# Mutating a minibinder against a Streptomyces F5/8 type C domain-containing protein

The starting design is a 76-residue helical minibinder that lays its first and third helices across the strands of its target, an F5/8 type C domain-containing protein from Streptomyces.

Target sequence, possibly a single domain of the protein: MRRSVYNMLVAKPTIAPALIASTTSGAAVDRLVDGDAARSAMILIHAGTVTDGTHTIEVQDSPNGSDWTAVAAEFLQGSEPAITSSNDAQVHEIGYTGHQRYLRVVSTVSGSPATGGVYGATVLLGYGRKMPPSRA

Starting design: HDDEEEEIKPILKQIFKQNLKAVGGAVDDDTDEAIAAAIDAAAADDDDDDDGLPPELKTLVKKLYKTLKRVYSWLS

Computed backbone of the complex, before any changes:
Amino acid sequence: MRRSVYNMLVAKPTIAPALIASTTSGAAVDRLVDGDAARSAMILIHAGTVTDGTHTIEVQDSPNGSDWTAVAAEFLQGSEPAITSSNDAQVHEIGYTGHQRYLRVVSTVSGSPATGGVYGATVLLGYGRKMPPSRA
Amino acid sequence: HDDEEEEIKPILKQIFKQNLKAVGGAVDDDTDEAIAAAIDAAAADDDDDDDGLPPELKTLVKKLYKTLKRVYSWLS
């Protein structure tokens, strides 16, 4: 399976899973992987237990990895969640249909949590059926 | 299909390991085997296992498995 030309999916963390109690800006994810541009991206917010606070997820993109802009709703599939103890312990999915090179997730934390929540964010990059075979 | 599971299991394992580390779990070769077993149990709909893993992570594994199957289907 991974002995095909390329794996169909590559996972890149943007927020490393952790106990998060304050606003966190995720790592930039470059959609160019080994010189090949991923044709699709899906953002997964994998939440464990969120004890307190409101953890508002925003997907941002950038043409250069430095100038970040919130992705407009027309380029997102699904909703950017506000994660609390009421919707924890689940995976929130956000599709990205924009065209910027870099993606990241920012978690803005409000409500002055005493504990916070355990969660992370991962960008799945797809090389789908439209992706040409990679070069050796 | 078997090809589907071979593509999504490594990704699921990667994400699960990161989450286990976040809750203070050790991440080593023994953890890889435990994670693989938990993934197989989730795929077989075998939810009465006592594998020693935190309950929230077992729930996450099942939800991630479903999510990755949908994403794989969308991309293939």

On binder helix 1, Ile11 rests on target Leu9 and Ala11, Ile15 on target His46 and Thr122, and Gln18, Asn19 and Ala22 around target Pro17. Binder helix 3 covers target Val91, Leu44, Leu124 and Met42 with largely nonpolar side chains, while its Arg70 forms a salt bridge with target Glu93.

Every judgement of binding here comes from a computed rating of the interface, and the structures too are predicted rather than measured. Each round is compared with the parent sequence, the best design up to that point.

## Round 1: Leu60Tyr

Leu60Tyr makes predicted binding far weaker. Binder Leu60, on helix 3, only grazes target His46, Ala47 and Val91, and with tyrosine the model cannot place the binder reliably. The space may be too tight for a rigid aromatic ring.

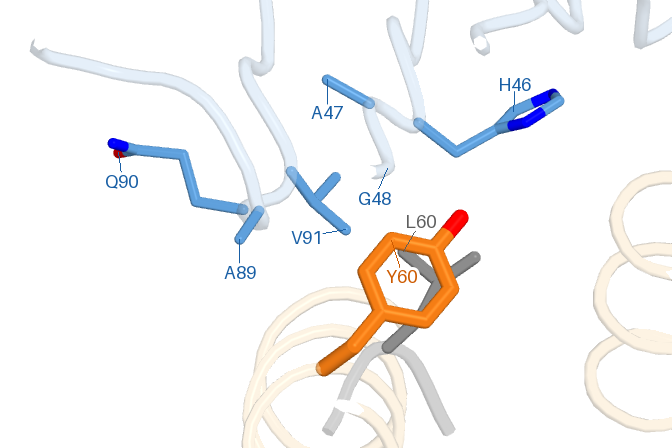
Leu60Tyr near target His46, Ala47 and Val91, with the old side chain gray, the new one orange and target residues blue. In every panel, a dashed line is a polar contact in that particular model; only those that persist from model to model count as bonds in the text.

## Round 2: Ala22Arg/Lys63Val

With Ala22Arg/Lys63Val, computed binding drops sharply. In the parent, binder Ala22 sits against target Pro17 and Ala18, while binder Lys63 brushes target Ala89, Gln90 and Val91. The variant has no dependable pose. Arginine could crowd a site that fits a methyl group, or valine could weaken helix 3.

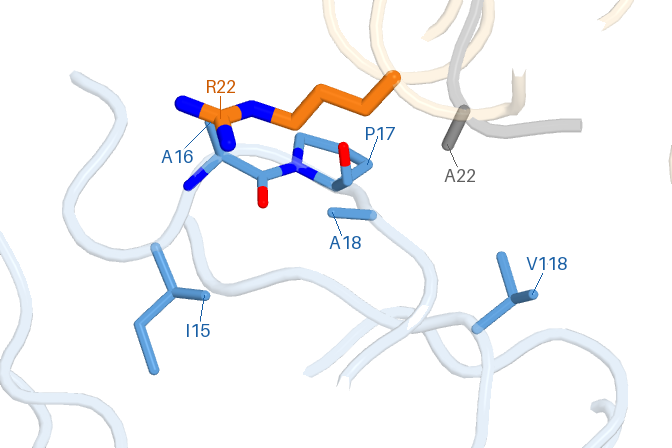
Ala22Arg, laid onto the parent's pose, near target Pro17, Ala18 and Val118.

## Round 3: Asn19Gln/Leu75Asp

Asn19Gln/Leu75Asp leaves predicted affinity about the same. Like asparagine, binder Gln19 touches target Pro17 and hydrogen-bonds to target His46, and it adds a bond to that histidine's backbone. Binder Asp75 gives up leucine's packing on target Leu9 and Gly126. The pose shifts, and gains and losses may cancel. The parent is retained.

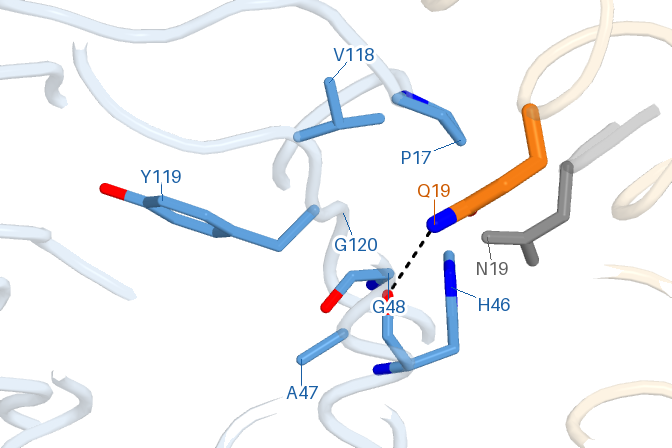
Asn19Gln beside target Pro17, His46 and Val118.

## Round 4: Ile15Phe/Leu64Ile

The Ile15Phe/Leu64Ile variant scores below the parent sequence. Binder Ile15 had packed on target His46 and Thr122, and binder Leu64 on target Val91, but the new placement is uncertain. Both mutations stay hydrophobic, which suggests that side-chain shape matters at one or both sites.

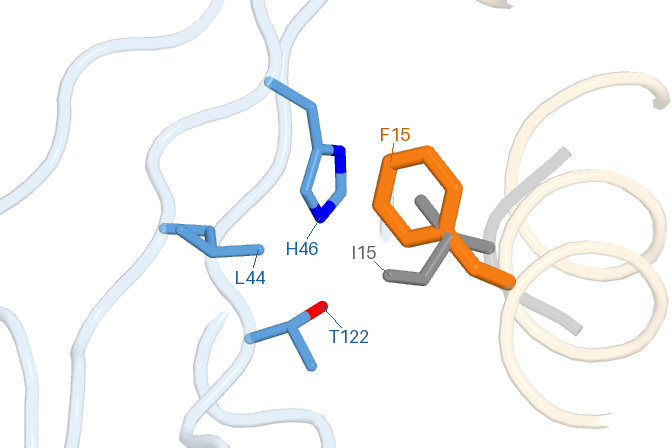
Ile15Phe, laid onto the parent's pose, near target Leu44, His46 and Thr122.

## Round 5: Ile15Phe/Asn19Leu

Ile15Phe/Asn19Leu is much less likely to bind, by the model. No trustworthy pose emerges. Leucine cannot make the hydrogen bond from binder Asn19 to target His46, and phenylalanine may crowd the same histidine. Ile15Phe has now appeared in two losses, though never alone.

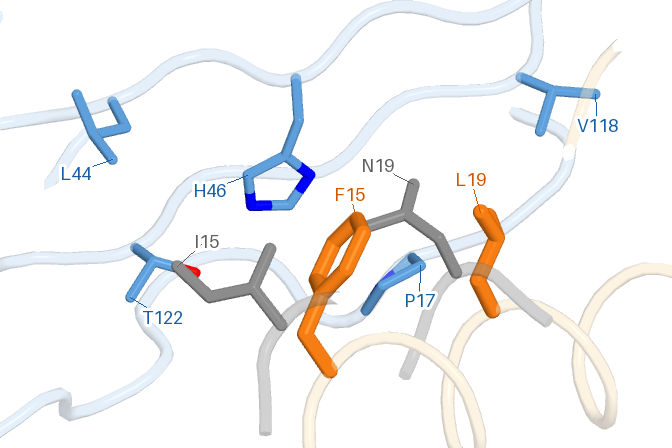
Ile15Phe/Asn19Leu near target Pro17, His46 and Thr122.

## Round 6: Asn19Met/Val23Glu

Predicted affinity is higher with Asn19Met/Val23Glu. Binder Met19 forgoes the hydrogen bond to target His46 and packs on target Pro17, Val118 and Tyr119, a surface suited to a flexible nonpolar chain. Binder Val23 had scarcely reached target Val118; Glu23 packs against it and hydrogen-bonds to both the backbone and side chain of target Thr49.

The pose shifts, moving binder Ala22 from target Pro17 to Val118 and releasing binder Gln14 from target Ala11 and binder Ile15 from target Thr122. Either mutation could account for the gain, and both enter the parent sequence.

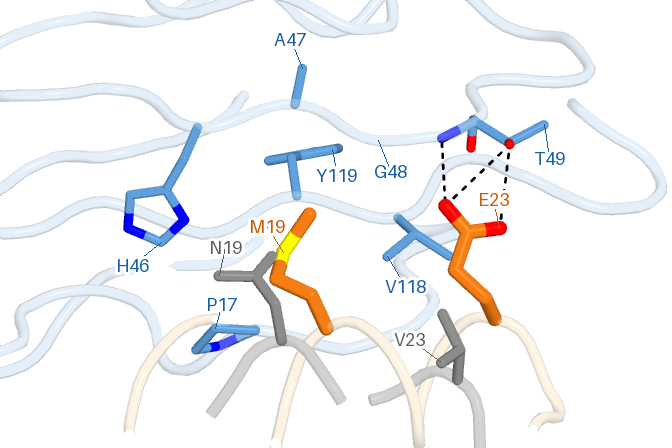
Asn19Met/Val23Glu with target Pro17, Thr49, Val118 and Tyr119.

## Round 7: Ile15Leu/Gln18Phe

Ile15Leu/Gln18Phe lowers predicted affinity greatly. Binder Ile15 had rested on target His46 and binder Gln18 on target Pro17; the variant cannot be positioned with confidence. Aromatic rings often stack well on proline, but either this ring or the altered branching at position 15 appears to fit poorly.

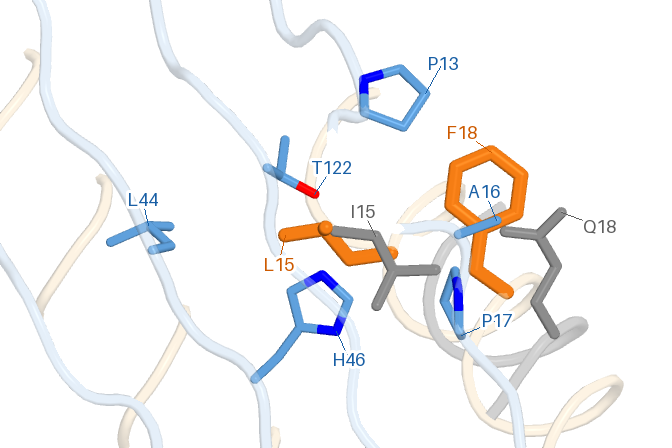
Ile15Leu/Gln18Phe near target Pro17, His46 and Thr122.

## Round 8: Ala22Asp/Glu23Lys

For Ala22Asp/Glu23Lys, predicted binding is much weaker. The pose becomes unreliable. Aspartate brings charge to where binder Ala22 meets nonpolar target Ala18 and Val118, and lysine cannot accept hydrogen bonds from target Thr49 as binder Glu23 can. Either change could be costly.

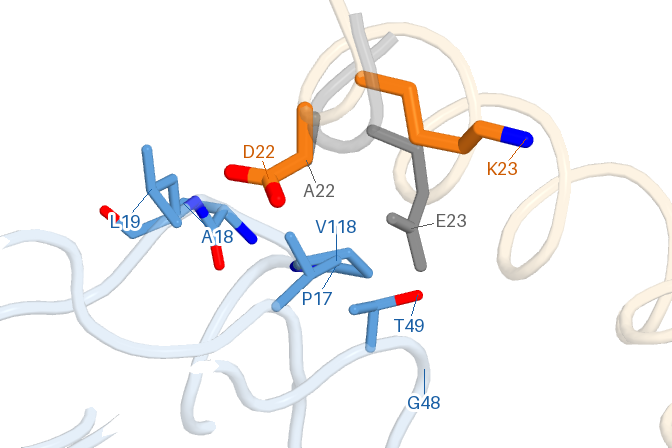
Ala22Asp/Glu23Lys, laid onto the parent's pose, near target Ala18, Thr49 and Val118.

## Round 9: Gln18Tyr/Arg70His

Gln18Tyr/Arg70His scores far below the parent sequence. With no credible pose, only the old contacts offer clues. Tyrosine again puts a ring where binder Gln18 meets target Pro17, while histidine, shorter and mostly uncharged, is a poor substitute for binder Arg70 in the salt bridge to target Glu93.

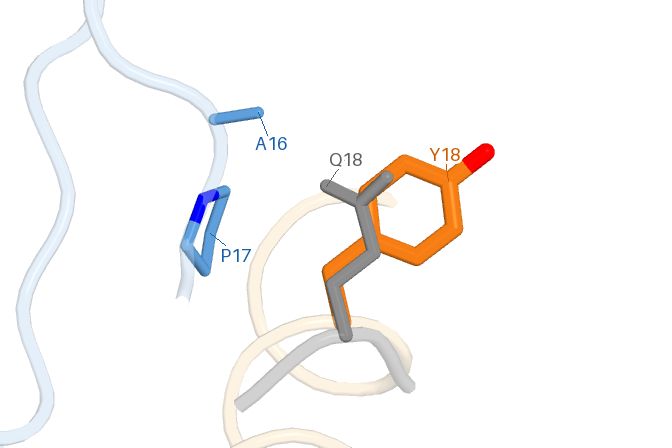
Gln18Tyr near target Ala16 and Pro17.

## Round 10: Leu68Asp/Arg70Glu

Computed binding falls steeply with Leu68Asp/Arg70Glu. The model finds no convincing placement. Aspartate replaces the hydrophobic contact between binder Leu68 and target Leu124, and glutamate at binder position 70 would face the like charge of target Glu93. Both are plausible causes.

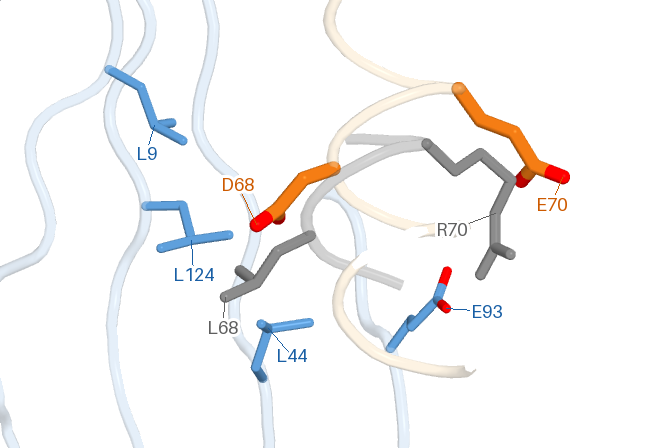
Leu68Asp/Arg70Glu, laid onto the parent's pose, near target Glu93 and Leu124.

## Round 11: Ile11Phe/Gln18Asp

Ile11Phe/Gln18Asp has lower predicted affinity than the parent. Binder Phe11 keeps isoleucine's contact with target Ala11 but trades target Leu9 for Thr122, and binder Glu7 loses its hydrogen bond to the backbone of target Leu9. Binder Asp18 still touches target Pro17. The bulkier ring may unsettle the start of helix 1, although aspartate could also contribute.

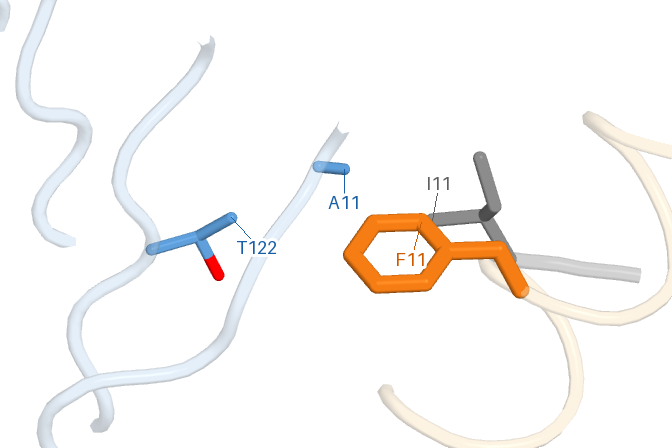
Ile11Phe with target Ala11 and Thr122, the old binder laid onto the new pose.

## Round 12: Leu68Val

Leu68Val makes little difference to predicted binding. Binder Val68 packs on target Leu124 just as leucine does, so a smaller hydrophobic side chain seems sufficient. The parent keeps its leucine.

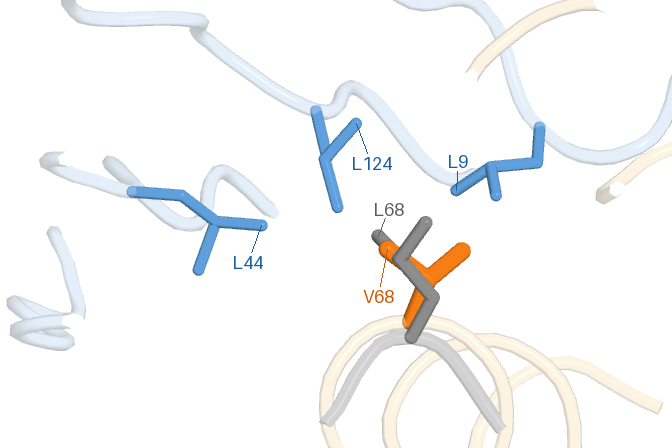
Leu68Val beside target Leu9, Leu44 and Leu124.

## Round 13: Glu6Asp/Ser76Thr

With Glu6Asp/Ser76Thr, computed binding holds roughly level. Neither acid at binder position 6 makes a lasting target contact, and threonine at the binder's C terminus touches target Met8 as serine does. These conservative mutations are not carried forward.

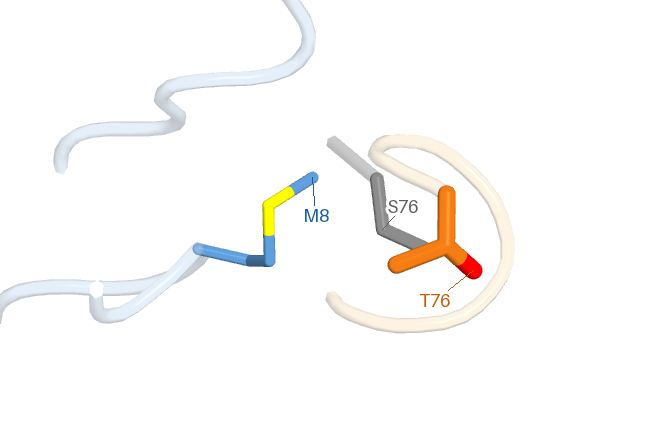
Ser76Thr beside target Met8.

## Round 14: Glu56Val

Glu56Val makes predicted binding much stronger. Binder Glu56, on helix 3, had no stable contact with the target, whereas Val56 packs on target Gly48 and Ala89. Nearby, binder Leu60 gains contacts with target Ala47 and Ala89. These small target residues offer a carboxylate no charged partner, and a compact nonpolar side chain probably lets the helix settle against them. Val56 joins the parent sequence.

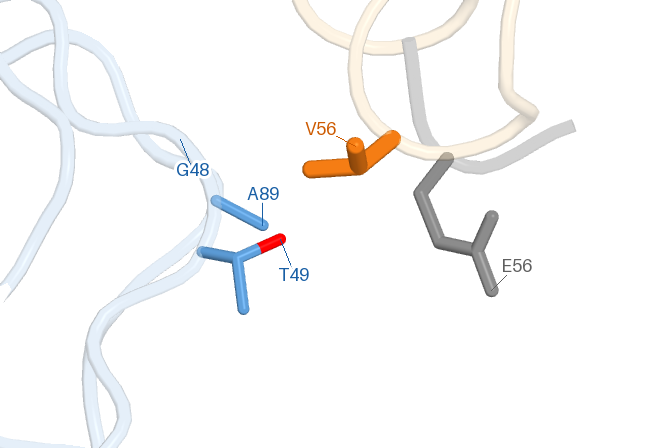
Glu56Val with target Gly48, Thr49 and Ala89.

## Round 15: Leu60Phe/Tyr72Phe

Predicted affinity is far lower for Leu60Phe/Tyr72Phe. Binder Phe60 keeps target Ala47 but leaves Ala89 and Gln90 for His46 and Val91, and binder Val56 loses both its target contacts. Binder residue 72 moves from target Met8 to Leu9. Together with round 1, this suggests that a ring at position 60 disturbs this end of helix 3, though Tyr72Phe may share the cost.

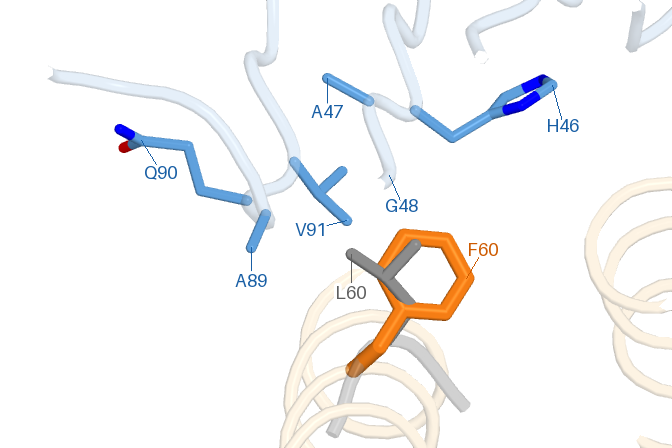
Leu60Phe among target His46, Ala47, Ala89 and Val91.

## Round 16: His1Ser/Gln18Glu

His1Ser/Gln18Glu is more likely to bind, by the model. Binder residue 1 has no persistent target contact in either form, and binder Glu18 packs on target Pro17 as glutamine did. Binder Tyr72 gains a contact with target Leu9, but the contacts do not clearly explain the improvement. Both mutations pass into the parent sequence.

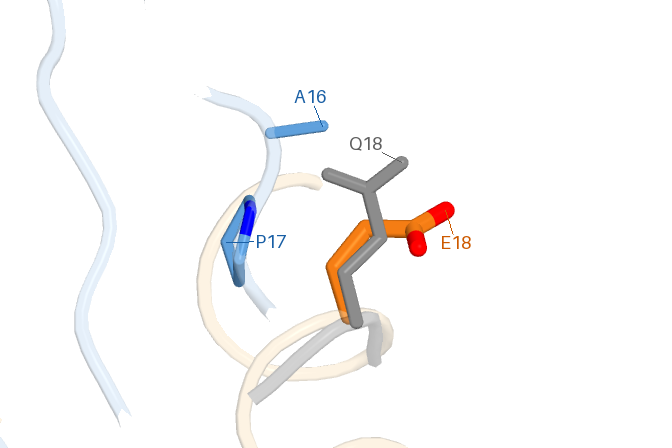
Gln18Glu beside target Ala16 and Pro17.

## Round 17: Ala36Asp

Computed binding goes down with Ala36Asp. Binder position 36, on helix 2, makes no steady target contact before or after. Binder Leu60 loses target Ala89, while other helix 3 residues gain contacts. The effect is presumably indirect, perhaps because aspartate favors a helix less than alanine does or adds charge to an already acidic stretch.

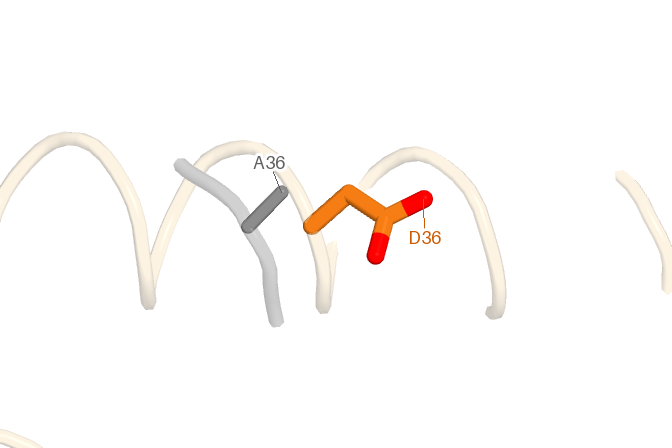
Ala36Asp, with no target residue close enough to be drawn.

## Round 18: Leu68Val/Tyr72Lys

Leu68Val/Tyr72Lys scores far below the parent sequence. Binder Val68 still meets target Leu124, but binder Lys72 keeps only target Leu9 of the Met8 and Leu9 pair that tyrosine covered. Binder Leu60 also exchanges target Ala89 for His46. Since Leu68Val alone was neutral in an earlier parent, the likelier cause is replacing a broad ring with a charged chain on this nonpolar patch.

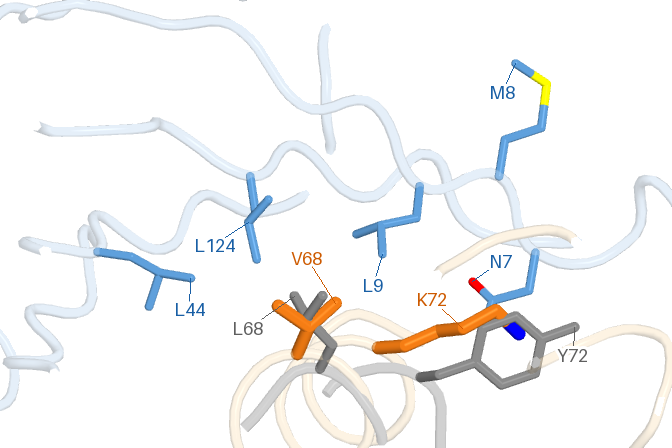
Leu68Val/Tyr72Lys near target Met8, Leu9 and Leu124.

## Round 19: Glu33Ala/Ala36Asp

Glu33Ala/Ala36Asp leaves predicted binding essentially unchanged. Neither helix 2 position of the binder holds a contact with the target. Because Ala36Asp alone was unfavorable, Glu33Ala appears to compensate, possibly by restoring net charge or helical tendency. The parent is retained.

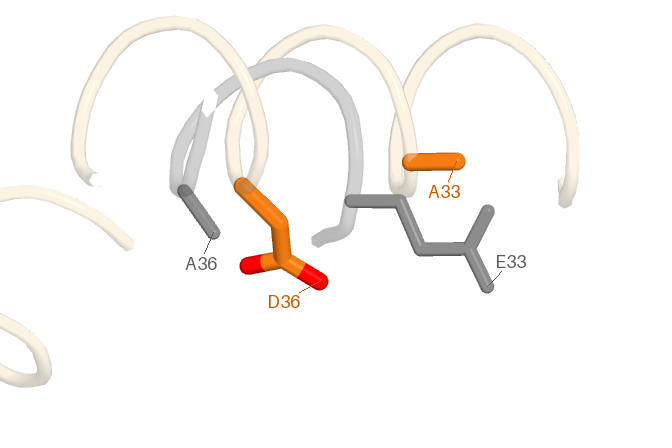
Glu33Ala/Ala36Asp, with no target residue near enough to be shown.

## The final design and what the target favors

The best design is that of round 16, carrying His1Ser/Gln18Glu/Asn19Met/Val23Glu/Glu56Val. Its predicted binding is far stronger than that of the starting design, and its interface is modelled with confidence.

Final design: SDDEEEEIKPILKQIFKEMLKAEGGAVDDDTDEAIAAAIDAAAADDDDDDDGLPPVLKTLVKKLYKTLKRVYSWLS

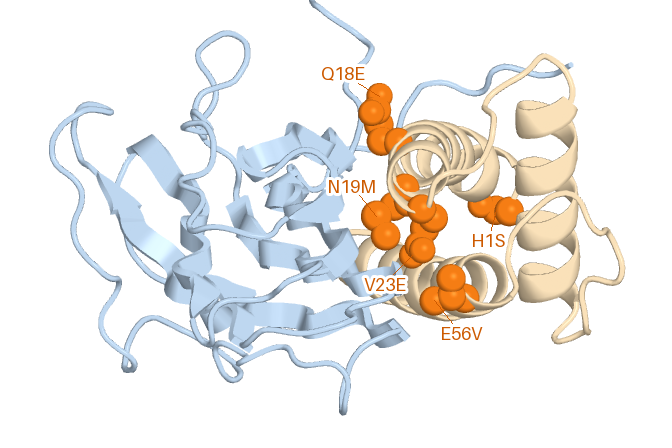
The final complex, with the target pale blue, the binder pale orange and side chains that differ from the start as orange spheres.

On binder helix 3, the predictions favor compact nonpolar side chains facing target Ala47, Gly48 and Ala89. Valine at position 56 is the clearest gain from a single mutation, with leucine beside it at 60. Further along, they favor hydrophobic cover for target Val91, Leu124 and Met42 from binder Leu64, leucine or valine at 68, and Val71. Binder Arg70 pairs with target Glu93, and binder Tyr72 covers target Met8 and Leu9.

On helix 1, the favored arrangement keeps isoleucine at 11 and 15 against target Ala11 and His46, glutamate at 18 beside target Pro17, and a small alanine at 22. Flexible Met19 lies over target Pro17, Val118 and Tyr119, while Glu23 hydrogen-bonds to target Thr49. The evidence for these positions comes from paired mutations, so their individual contributions remain uncertain.

The predictions disfavor an aromatic ring at binder position 60 most directly. With the same caution about pairs, they also argue against rings at 11, 15 and 18, charged side chains at 22, 68 and 72, and removing the acid at 23 or the arginine at 70.